# Mutations in an antibody Fv modelled against a bacterial cytochrome c

The binder covered a largely helical surface of a cytochrome c from Gammaproteobacteria incertae sedis, where exposed hydrophobic side chains lay among charged ones and beside neighbouring loops. All structures and outcomes described here were computed, and none came from a binding experiment.

Target sequence: MRREIRYICLGLFLPLSMNGSVQAETDTAAELQDHRQLVEMPAKTRALMRADMQDHLAALTTIFALLADDQYEKAGEVAEQRMGKSTMGKHRESGVPPGRYMPLAMRELGWGMHESASELAEVAKQGDVNKTYTALQKLTAGCVGCHMAYRTR

Starting Fv: VH: EVQLVESGGGLVQPGGSLRLSCAASGFTRSGRLSHWVRQAPGKGLEWVASINTFSDDTSYADSVKGRFTISADTSKNTAYLQMNSLRAEDTAVYYCARYLFNLLSSGTPDARWYWGQGTLVTVSS VL: DIQMTQSPSSLSASVGDRVTITCRASQSISDELAWYQQKPGSAPSLLIYSASNLASGVPSRFSGSRSGTDFTLTISSLQPEDFATYYCQQSNDEDRMTFGQGTKVEIK

Co-folded model of the target and the binder:
Amino acid sequence: MRREIRYICLGLFLPLSMNGSVQAETDTAAELQDHRQLVEMPAKTRALMRADMQDHLAALTTIFALLADDQYEKAGEVAEQRMGKSTMGKHRESGVPPGRYMPLAMRELGWGMHESASELAEVAKQGDVNKTYTALQKLTAGCVGCHMAYRTR
Amino acid sequence: EVQLVESGGGLVQPGGSLRLSCAASGFTRSGRLSHWVRQAPGKGLEWVASINTFSDDTSYADSVKGRFTISADTSKNTAYLQMNSLRAEDTAVYYCARYLFNLLSSGTPDARWYWGQGTLVTVSS
Amino acid sequence: DIQMTQSPSSLSASVGDRVTITCRASQSISDELAWYQQKPGSAPSLLIYSASNLASGVPSRFSGSRSGTDFTLTISSLQPEDFATYYCQQSNDEDRMTFGQGTKVEIK
Repeated sequence: MRREIRYICLGLFLPLSMNGSVQAETDTAAELQDHRQLVEMPAKTRALMRADMQDHLAALTTIFALLADDQYEKAGEVAEQRMGKSTMGKHRESGVPPGRYMPLAMRELGWGMHESASELAEVAKQGDVNKTYTALQKLTAGCVGCHMAYRTR
Repeated sequence: EVQLVESGGGLVQPGGSLRLSCAASGFTRSGRLSHWVRQAPGKGLEWVASINTFSDDTSYADSVKGRFTISADTSKNTAYLQMNSLRAEDTAVYYCARYLFNLLSSGTPDARWYWGQGTLVTVSS
Repeated sequence: DIQMTQSPSSLSASVGDRVTITCRASQSISDELAWYQQKPGSAPSLLIYSASNLASGVPSRFSGSRSGTDFTLTISSLQPEDFATYYCQQSNDEDRMTFGQGTKVEIK
């Protein structure tokens, strides 16, 4: 799940120092350290979560495309089918459902996200672009809250 | 400021009924989990019942199954415990515990359990 | 169900002593453990949340730590007002709370 930003495109510098490493490299590494809370879970559970996160991102792309084509009700149907309350518990029979390993605050974020997706489904039926953006902002704020606070690796 | 107020306790004869209420106020975001926890005189804390208002799932301790019912009215920010067929061993202080949730500006969740002051239920002839 | 094994069940210590209370969870609960203090006649009061975070207004002599499924509450220098019963509590299981049996701290 980790992505590293390449810094070589600017050719800024090469660390030549070996032992007694420069304090600047140590400080830079500390500044880049991932401060999100590590959520420990089995490898199978991490794979299920990664698939869900990829699917949610794909669902958002589809929602945006439908909204851009003025298909508001269809965008809402996608939100419910892919991210809404009706999708909770789809991994229950896996033996390693992700919720079992999540901190409670993380699960509250997830419950809120699924509720917001269901709310978007209802609001989108009105066809109002501003109300739909407001519901969409609430949905994506839930995504941001979790991804800013937690990591699995 | 967050406040949880339990009410509805009192003295009741064995076999009787009581309904406890837990009203919450002063929060910026409502959590979805409410619990009832009781403490008999001189004993430790015993979980009684839970409700998750996201899923409407309820759970009960074996000692109260079939006799107690937890419910919630989210529009009033209130959880309830209906207690039927009361027994002497149900005598306790009943606490409402509720999980409240906020996001900090840093993106970090600020979530914790809040407890009410407790309401005394005495089951005695 | 997640079981919380708290120890000791009671202890006596002098003012100024370092006191350590432990809880062990029967399975992973992440950092979802809280420590509460309860004085006679009062509701439980939160000391530590998320295993190691000090609740607002709690003196800095209290601290919490985690190693795997083992959790520790430490009082670095016991004070007379710390006479109380202490409970650990998990809420990682969304269906129920689970409490340790409690530790009664008595000051000599």

Residues are numbered sequentially along each chain, not by an antibody numbering scheme. Binder residues are labelled heavy-chain or light-chain, and unlabelled residues belong to the target. In the starting model, the heavy chain covered the helix running from L104 to E115, while the light chain lay against P103, L104 and R107. Each mutant was made from, and compared with, the best design so far, called the reference.

(1) Heavy-chain F54M replaced a CDR-H2 ring that lay against K85, M88, W111, H114 and E115, in a residue whose backbone hydrogen-bonded to K85. For this mutant, the predicted strength of binding shrank sharply, and the starting design remained the reference. No reliable pose emerged. Methionine is hydrophobic but flexible, and probably could not substitute for a broad, rigid ring.

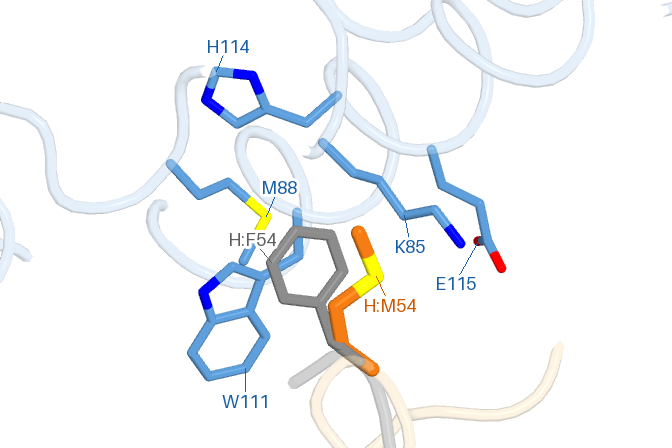
Heavy-chain F54M with the old side chain in gray, the new one in orange, and target K85, M88, W111, H114 and E115 in blue. In every panel, a dashed line is a polar contact in that particular model; a bond that most other predictions lack is treated as absent in the text.

(2) Light-chain D31H changed a CDR-L1 residue that only grazed Q37. The binder with this mutation was predicted to match the reference, and it was not kept. The histidine found no consistent partner, and light-chain E32 stopped packing against L104. This peripheral position seemed to contribute little.

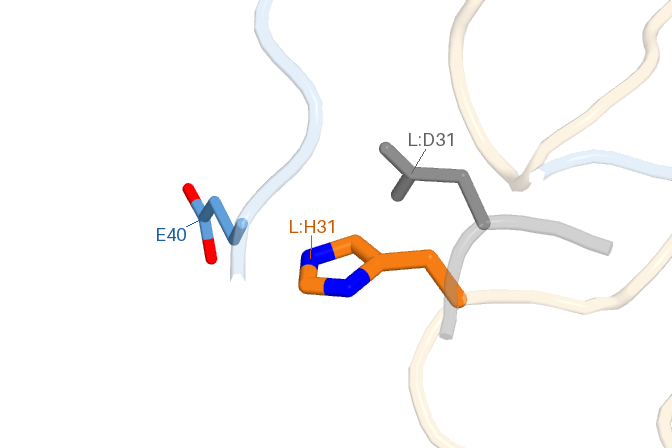
Light-chain D31H near E40, with the old binder superposed on the new pose.

(3) Heavy-chain Y99D altered a CDR-H3 tyrosine that rested on L104, A105 and E108 and hydrogen-bonded to the A105 backbone. The outcome was a large predicted loss of binding, and the mutation was discarded. The complex could not be modelled with confidence. Aspartate presumably gave up the ring's cover of a nonpolar patch while bringing a negative charge close to E108.

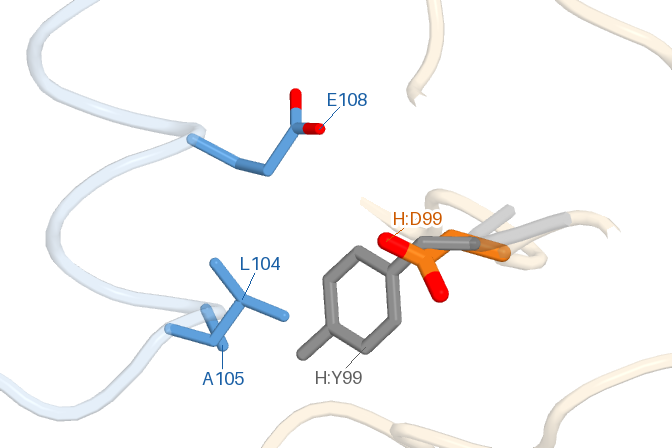
Heavy-chain Y99D beside L104, A105 and E108, with the mutant superposed on the earlier pose.

(4) Heavy-chain F54E put an acid in place of the ring lying between K85, M88 and W111. Modelled binding weakened, so the reference stood. The Fv adopted a different pose, in which the glutamate formed a salt bridge with K85 and touched W111. The ion pair apparently did not repay the packing lost on M88, H114 and E115.

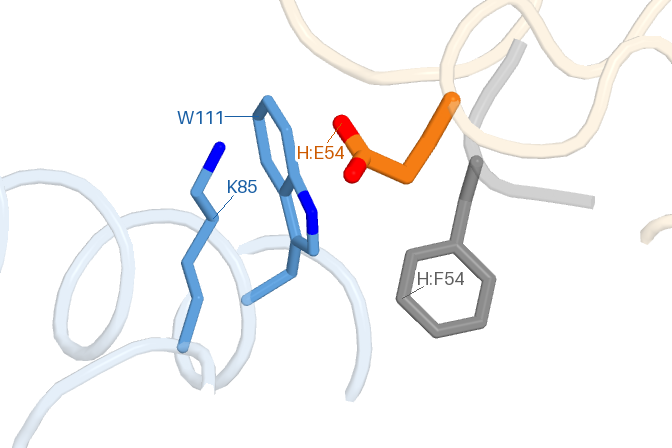
Heavy-chain F54E with K85 and W111, the old binder overlaid on the new pose.

(5) Light-chain E32D shortened a CDR-L1 side chain that packed against P103 and L104 and hydrogen-bonded to the L104 backbone. The mutant was predicted to outbind the reference and took its place. Aspartate preserved these contacts. Elsewhere, light-chain D31 gained a hydrogen bond to Q37, heavy-chain P109 reached L109, heavy-chain R32 traded its backbone hydrogen bond to E108 for packing, and heavy-chain F54 lost touch with H114. A shorter acid may have held the same backbone with less flexibility, although the contacts did not single out a cause.

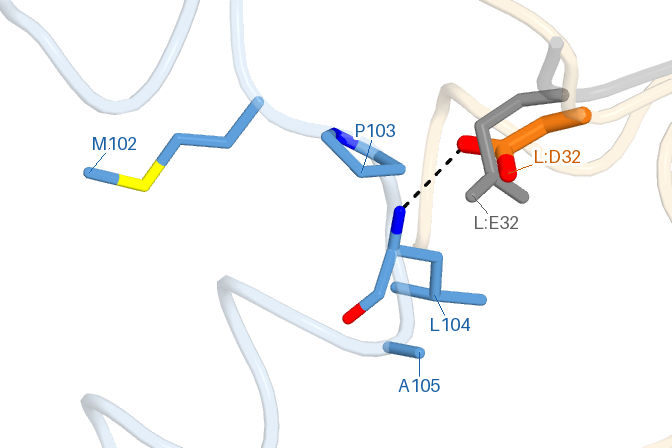
Light-chain E32D alongside M102, P103, L104 and A105.

(6) Heavy-chain F54Y added a hydroxyl to the ring that packed on K85, M88, W111 and E115. The computed outcome was a loss of binding, and phenylalanine was retained. Tyrosine hydrogen-bonded to E108 and kept W111 and E115, but left K85 and M88. Heavy-chain R32 lost its salt bridge to E108 and its packing on E108 and W111. The hydroxyl probably drew the ring toward E108 at the arginine's expense, so an aromatic ring alone was not enough.

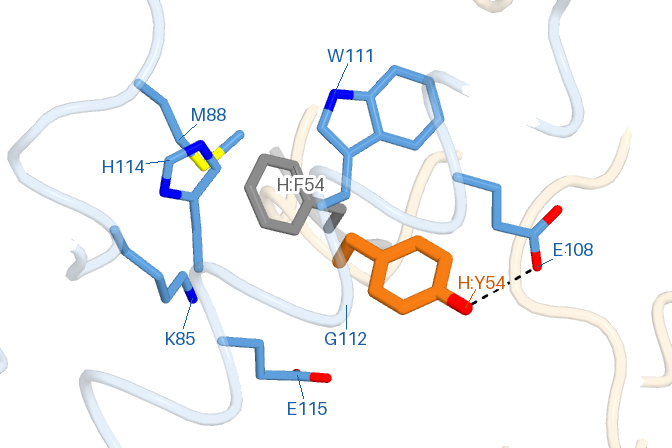
Heavy-chain F54Y among K85, M88, E108, W111 and E115.

(7) Light-chain S30Y enlarged a CDR-L1 residue that touched only P103. Predicted binding grew stronger, and the reference now carried light-chain E32D + S30Y. The tyrosine lay against V39, E40, Y101, M102 and P103 and hydrogen-bonded to the backbones of E40 and Y101. It appeared to fill a space between target loops that serine was too small to span, offering a ring to nonpolar surfaces and a hydroxyl to exposed backbone.

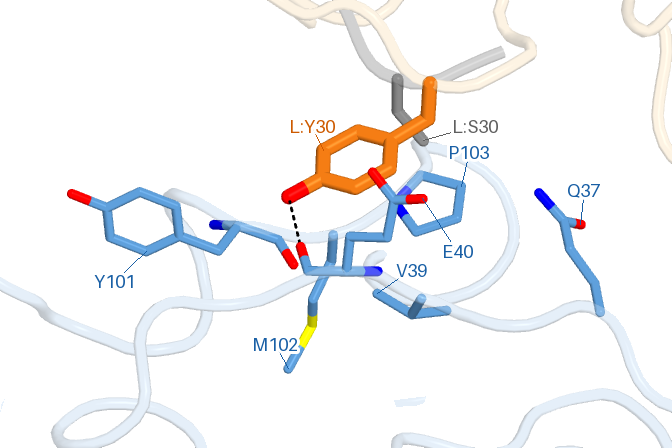
Light-chain S30Y with V39, E40, Y101, M102 and P103.

(8) Heavy-chain R32P removed a CDR-H1 arginine that formed salt bridges with E108 and E115 and packed on both, as well as on W111. This binder was expected to underperform the reference and was dropped. Proline touched only W111, and the pose shifted. Heavy-chain R29 paired with E115 and CDR-H2 picked up contacts with M88 and R92, but heavy-chain L33 left L104 and heavy-chain Y99 left A105. Proline cannot donate hydrogen bonds to the glutamates, and its constrained backbone may also have distorted the loop.

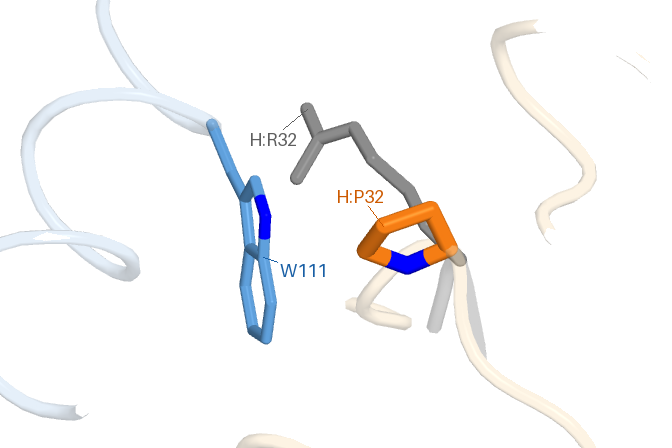
Heavy-chain R32P next to W111, with the old binder placed on the new pose.

(9) Light-chain E94S changed a CDR-L3 glutamate that formed a salt bridge with R107 and leaned on W111. The outcome was no real change in predicted binding, and glutamate stayed. Serine hydrogen-bonded to R107, and heavy-chain R32 regained its backbone hydrogen bond to E108. A neutral polar partner seemed sufficient for R107.

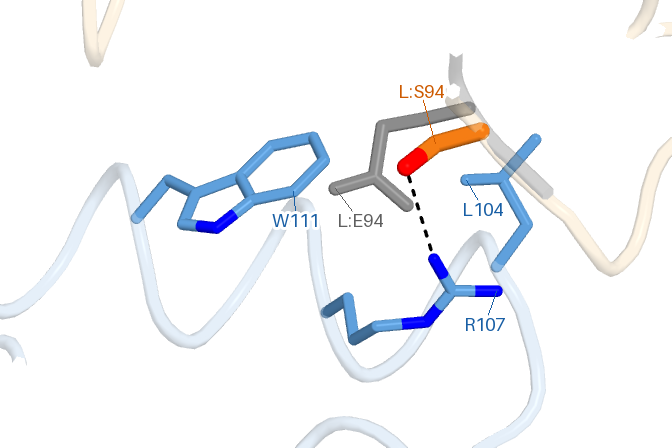
Light-chain E94S near L104, R107 and W111.

(10) Heavy-chain S30Y altered a CDR-H1 residue with no persistent target contact. The modelled strength of binding held steady, and the mutation was not carried forward. Tyrosine likewise found no partner, though the backbone hydrogen bond from heavy-chain R32 to E108 reappeared. The added ring was probably too far from the target to matter.

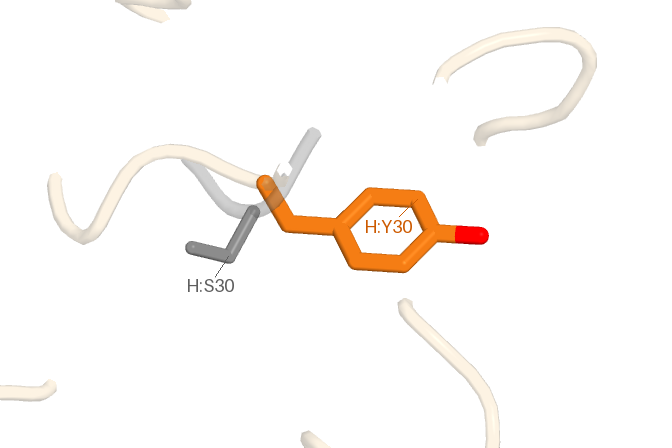
Heavy-chain S30Y, with no target residue close enough to be drawn.

(11) Light-chain D93K reversed the charge of a CDR-L3 residue that brushed R107. The mutant was predicted to bind less well than the reference and was set aside. Lysine also made only marginal contact, but light-chain Y30 lost its packing on V39, M102 and P103. Repulsion from R107 may have disturbed the seating of the light chain, though the local contacts did not establish this.

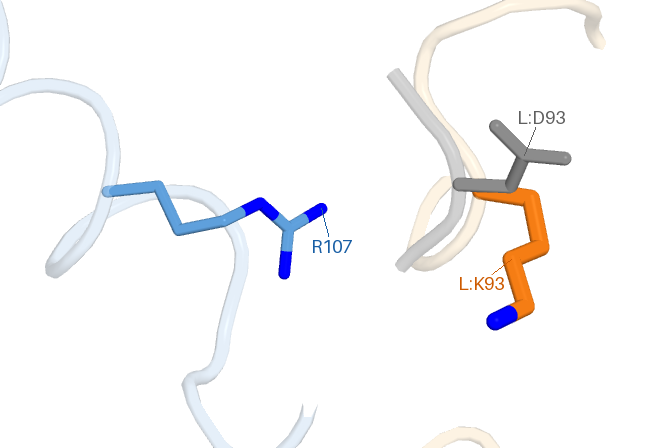
Light-chain D93K beside R107.

(12) Light-chain D31N neutralised the aspartate at the fringe of the interface near Q37. The computed outcome was essentially unchanged binding, so the reference stood. Asparagine touched Q37 just as lightly. Together with the histidine mutant, this suggested that the charge here was dispensable.

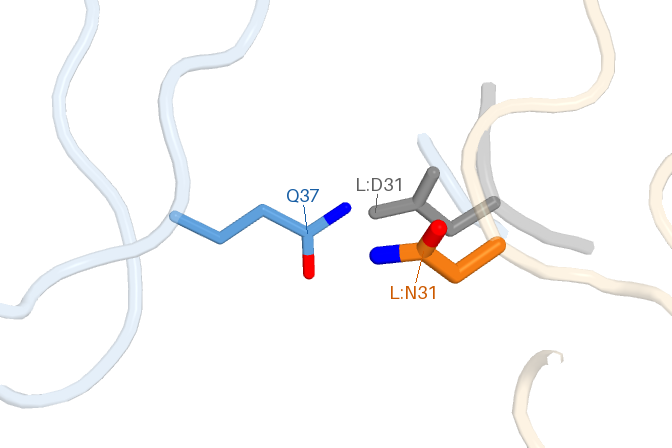
Light-chain D31N beside Q37.

(13) Light-chain D32W put a bulky indole in place of the acid that packed on P103 and L104 and hydrogen-bonded to the L104 backbone. Predicted binding fell steeply, and aspartate was kept. Tryptophan lay on M102 and P103 but no longer engaged L104. Light-chain Y30 lost V39 and its hydrogen bonds to the E40 and Y101 backbones, while heavy-chain R32 recovered its backbone bond to E108. The indole probably both removed a polar anchor and crowded the neighbouring tyrosine.

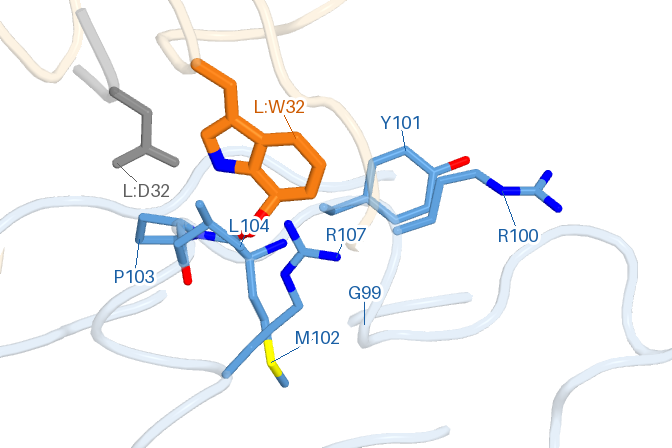
Light-chain D32W with Y101, M102, P103, L104 and R107.

(14) Heavy-chain R32H exchanged the arginine that bridged E108 and E115 and rested on W111. This binder was predicted to equal the reference and was not adopted. Histidine hydrogen-bonded to both glutamates, added a backbone hydrogen bond to E108 and preserved the packing. Set against the proline mutant, this implied that hydrogen-bond donation and packing mattered more than a full positive charge.

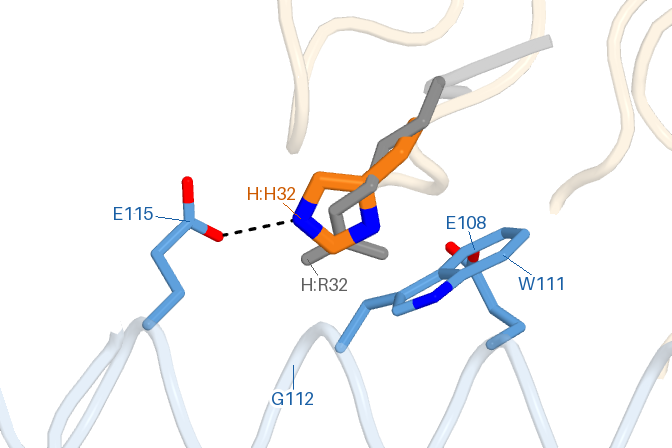
Heavy-chain R32H with E108, W111, G112 and E115.

(15) Light-chain Y30R replaced the ring that spanned V39, E40 and Y101 to P103. The outcome was a predicted loss of binding, and tyrosine remained. Arginine kept the hydrogen bonds to the E40 and Y101 backbones but packed only on Y101. Light-chain N92 lost its hydrogen bond to the M102 backbone, while light-chain D32 gained a salt bridge with R107 and heavy-chain R32 a backbone bond to E108. Much of the tyrosine's value therefore seemed to lie in its packing.

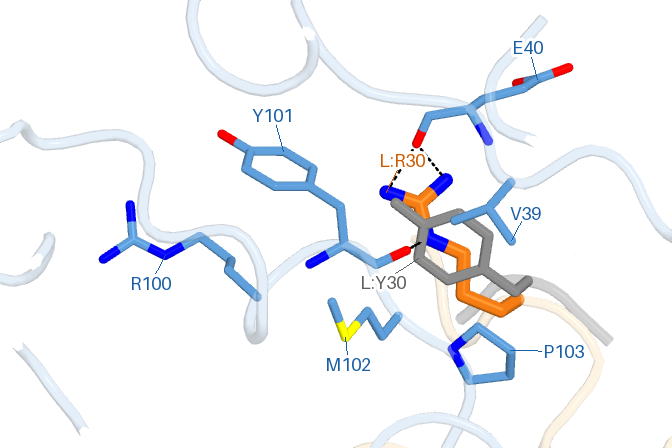
Light-chain Y30R with V39, E40, Y101, M102 and P103.

(16) Heavy-chain F54R introduced a positive charge at the residue that packed on K85, M88, W111 and E115 and hydrogen-bonded through its backbone to K85. Modelled binding shrank greatly, and the mutation was discarded. No dependable pose was obtained. Like the other replacements here, arginine probably failed to reproduce the fit of a plain nonpolar ring, and it may also have been repelled by K85.

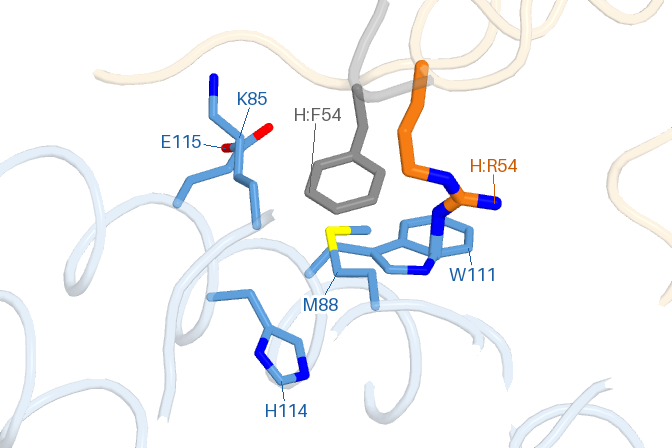
Heavy-chain F54R with K85, M88, W111, H114 and E115.

(17) Heavy-chain P109Y changed a CDR-H3 proline that sat against the target's L109 and A149. The mutant was predicted to outbind the reference and replaced it. Tyrosine kept those contacts, extended onto A105 and hydrogen-bonded to Y150. Heavy-chain S105 gained a backbone hydrogen bond to Q137, while heavy-chain Y99 lost its bond to the A105 backbone. The larger ring likely covered more of the nonpolar surface between the helices, and removing proline may have let the loop settle differently.

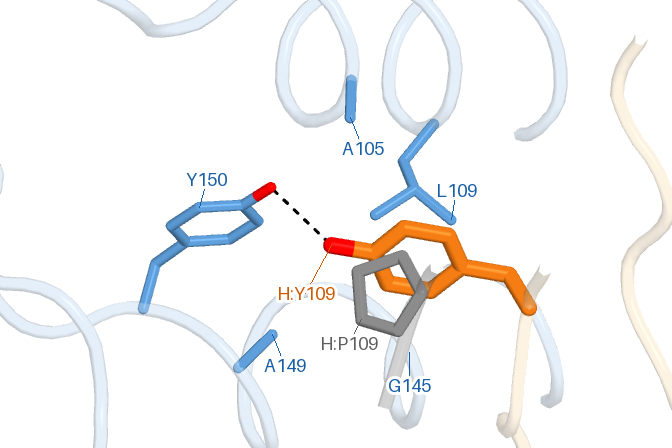
Heavy-chain P109Y with A105, L109, G145, A149 and Y150.

The best design overall combined light-chain E32D + light-chain S30Y + heavy-chain P109Y. It was predicted to bind far better than the starting Fv, and its interface was modelled with confidence.

Final Fv: VH: EVQLVESGGGLVQPGGSLRLSCAASGFTRSGRLSHWVRQAPGKGLEWVASINTFSDDTSYADSVKGRFTISADTSKNTAYLQMNSLRAEDTAVYYCARYLFNLLSSGTYDARWYWGQGTLVTVSS VL: DIQMTQSPSSLSASVGDRVTITCRASQSIYDDLAWYQQKPGSAPSLLIYSASNLASGVPSRFSGSRSGTDFTLTISSLQPEDFATYYCQQSNDEDRMTFGQGTKVEIK

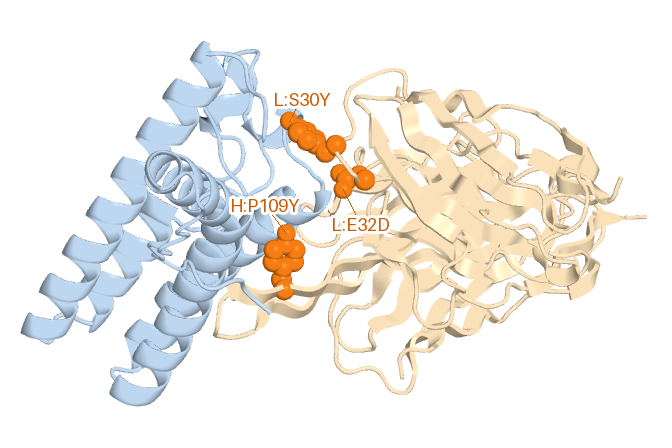
The final complex, with the target in pale blue, the binder in pale orange and the side chains that differ from the start as orange spheres.

For this target, the predictions favored aromatic rings on nonpolar patches, with polar groups placed where a partner was available. In the heavy chain, they favored phenylalanine at position 54 against M88 and W111, tyrosine at 99 over L104 and E108, and tyrosine at 109 against A105, L109 and A149. Position 32 suited a donor, arginine or histidine, able to reach E108 and E115. Heavy-chain L33, F101 and W113 also packed on the central helix but were not varied. In the light chain, the predictions favored tyrosine at 30 between the target loops and a short acid at 32 against the L104 backbone. Glutamate or serine at 94 served R107, while light-chain 31 and heavy-chain 30 tolerated the changes tried.

The predictions disfavored every replacement tried for heavy-chain F54, even tyrosine, along with aspartate at heavy-chain 99, proline at heavy-chain 32, tryptophan at light-chain 32, arginine in place of light-chain Y30 and lysine at light-chain 93. In these models, a new salt bridge or hydrogen bond did not make up for displacing a well-seated ring.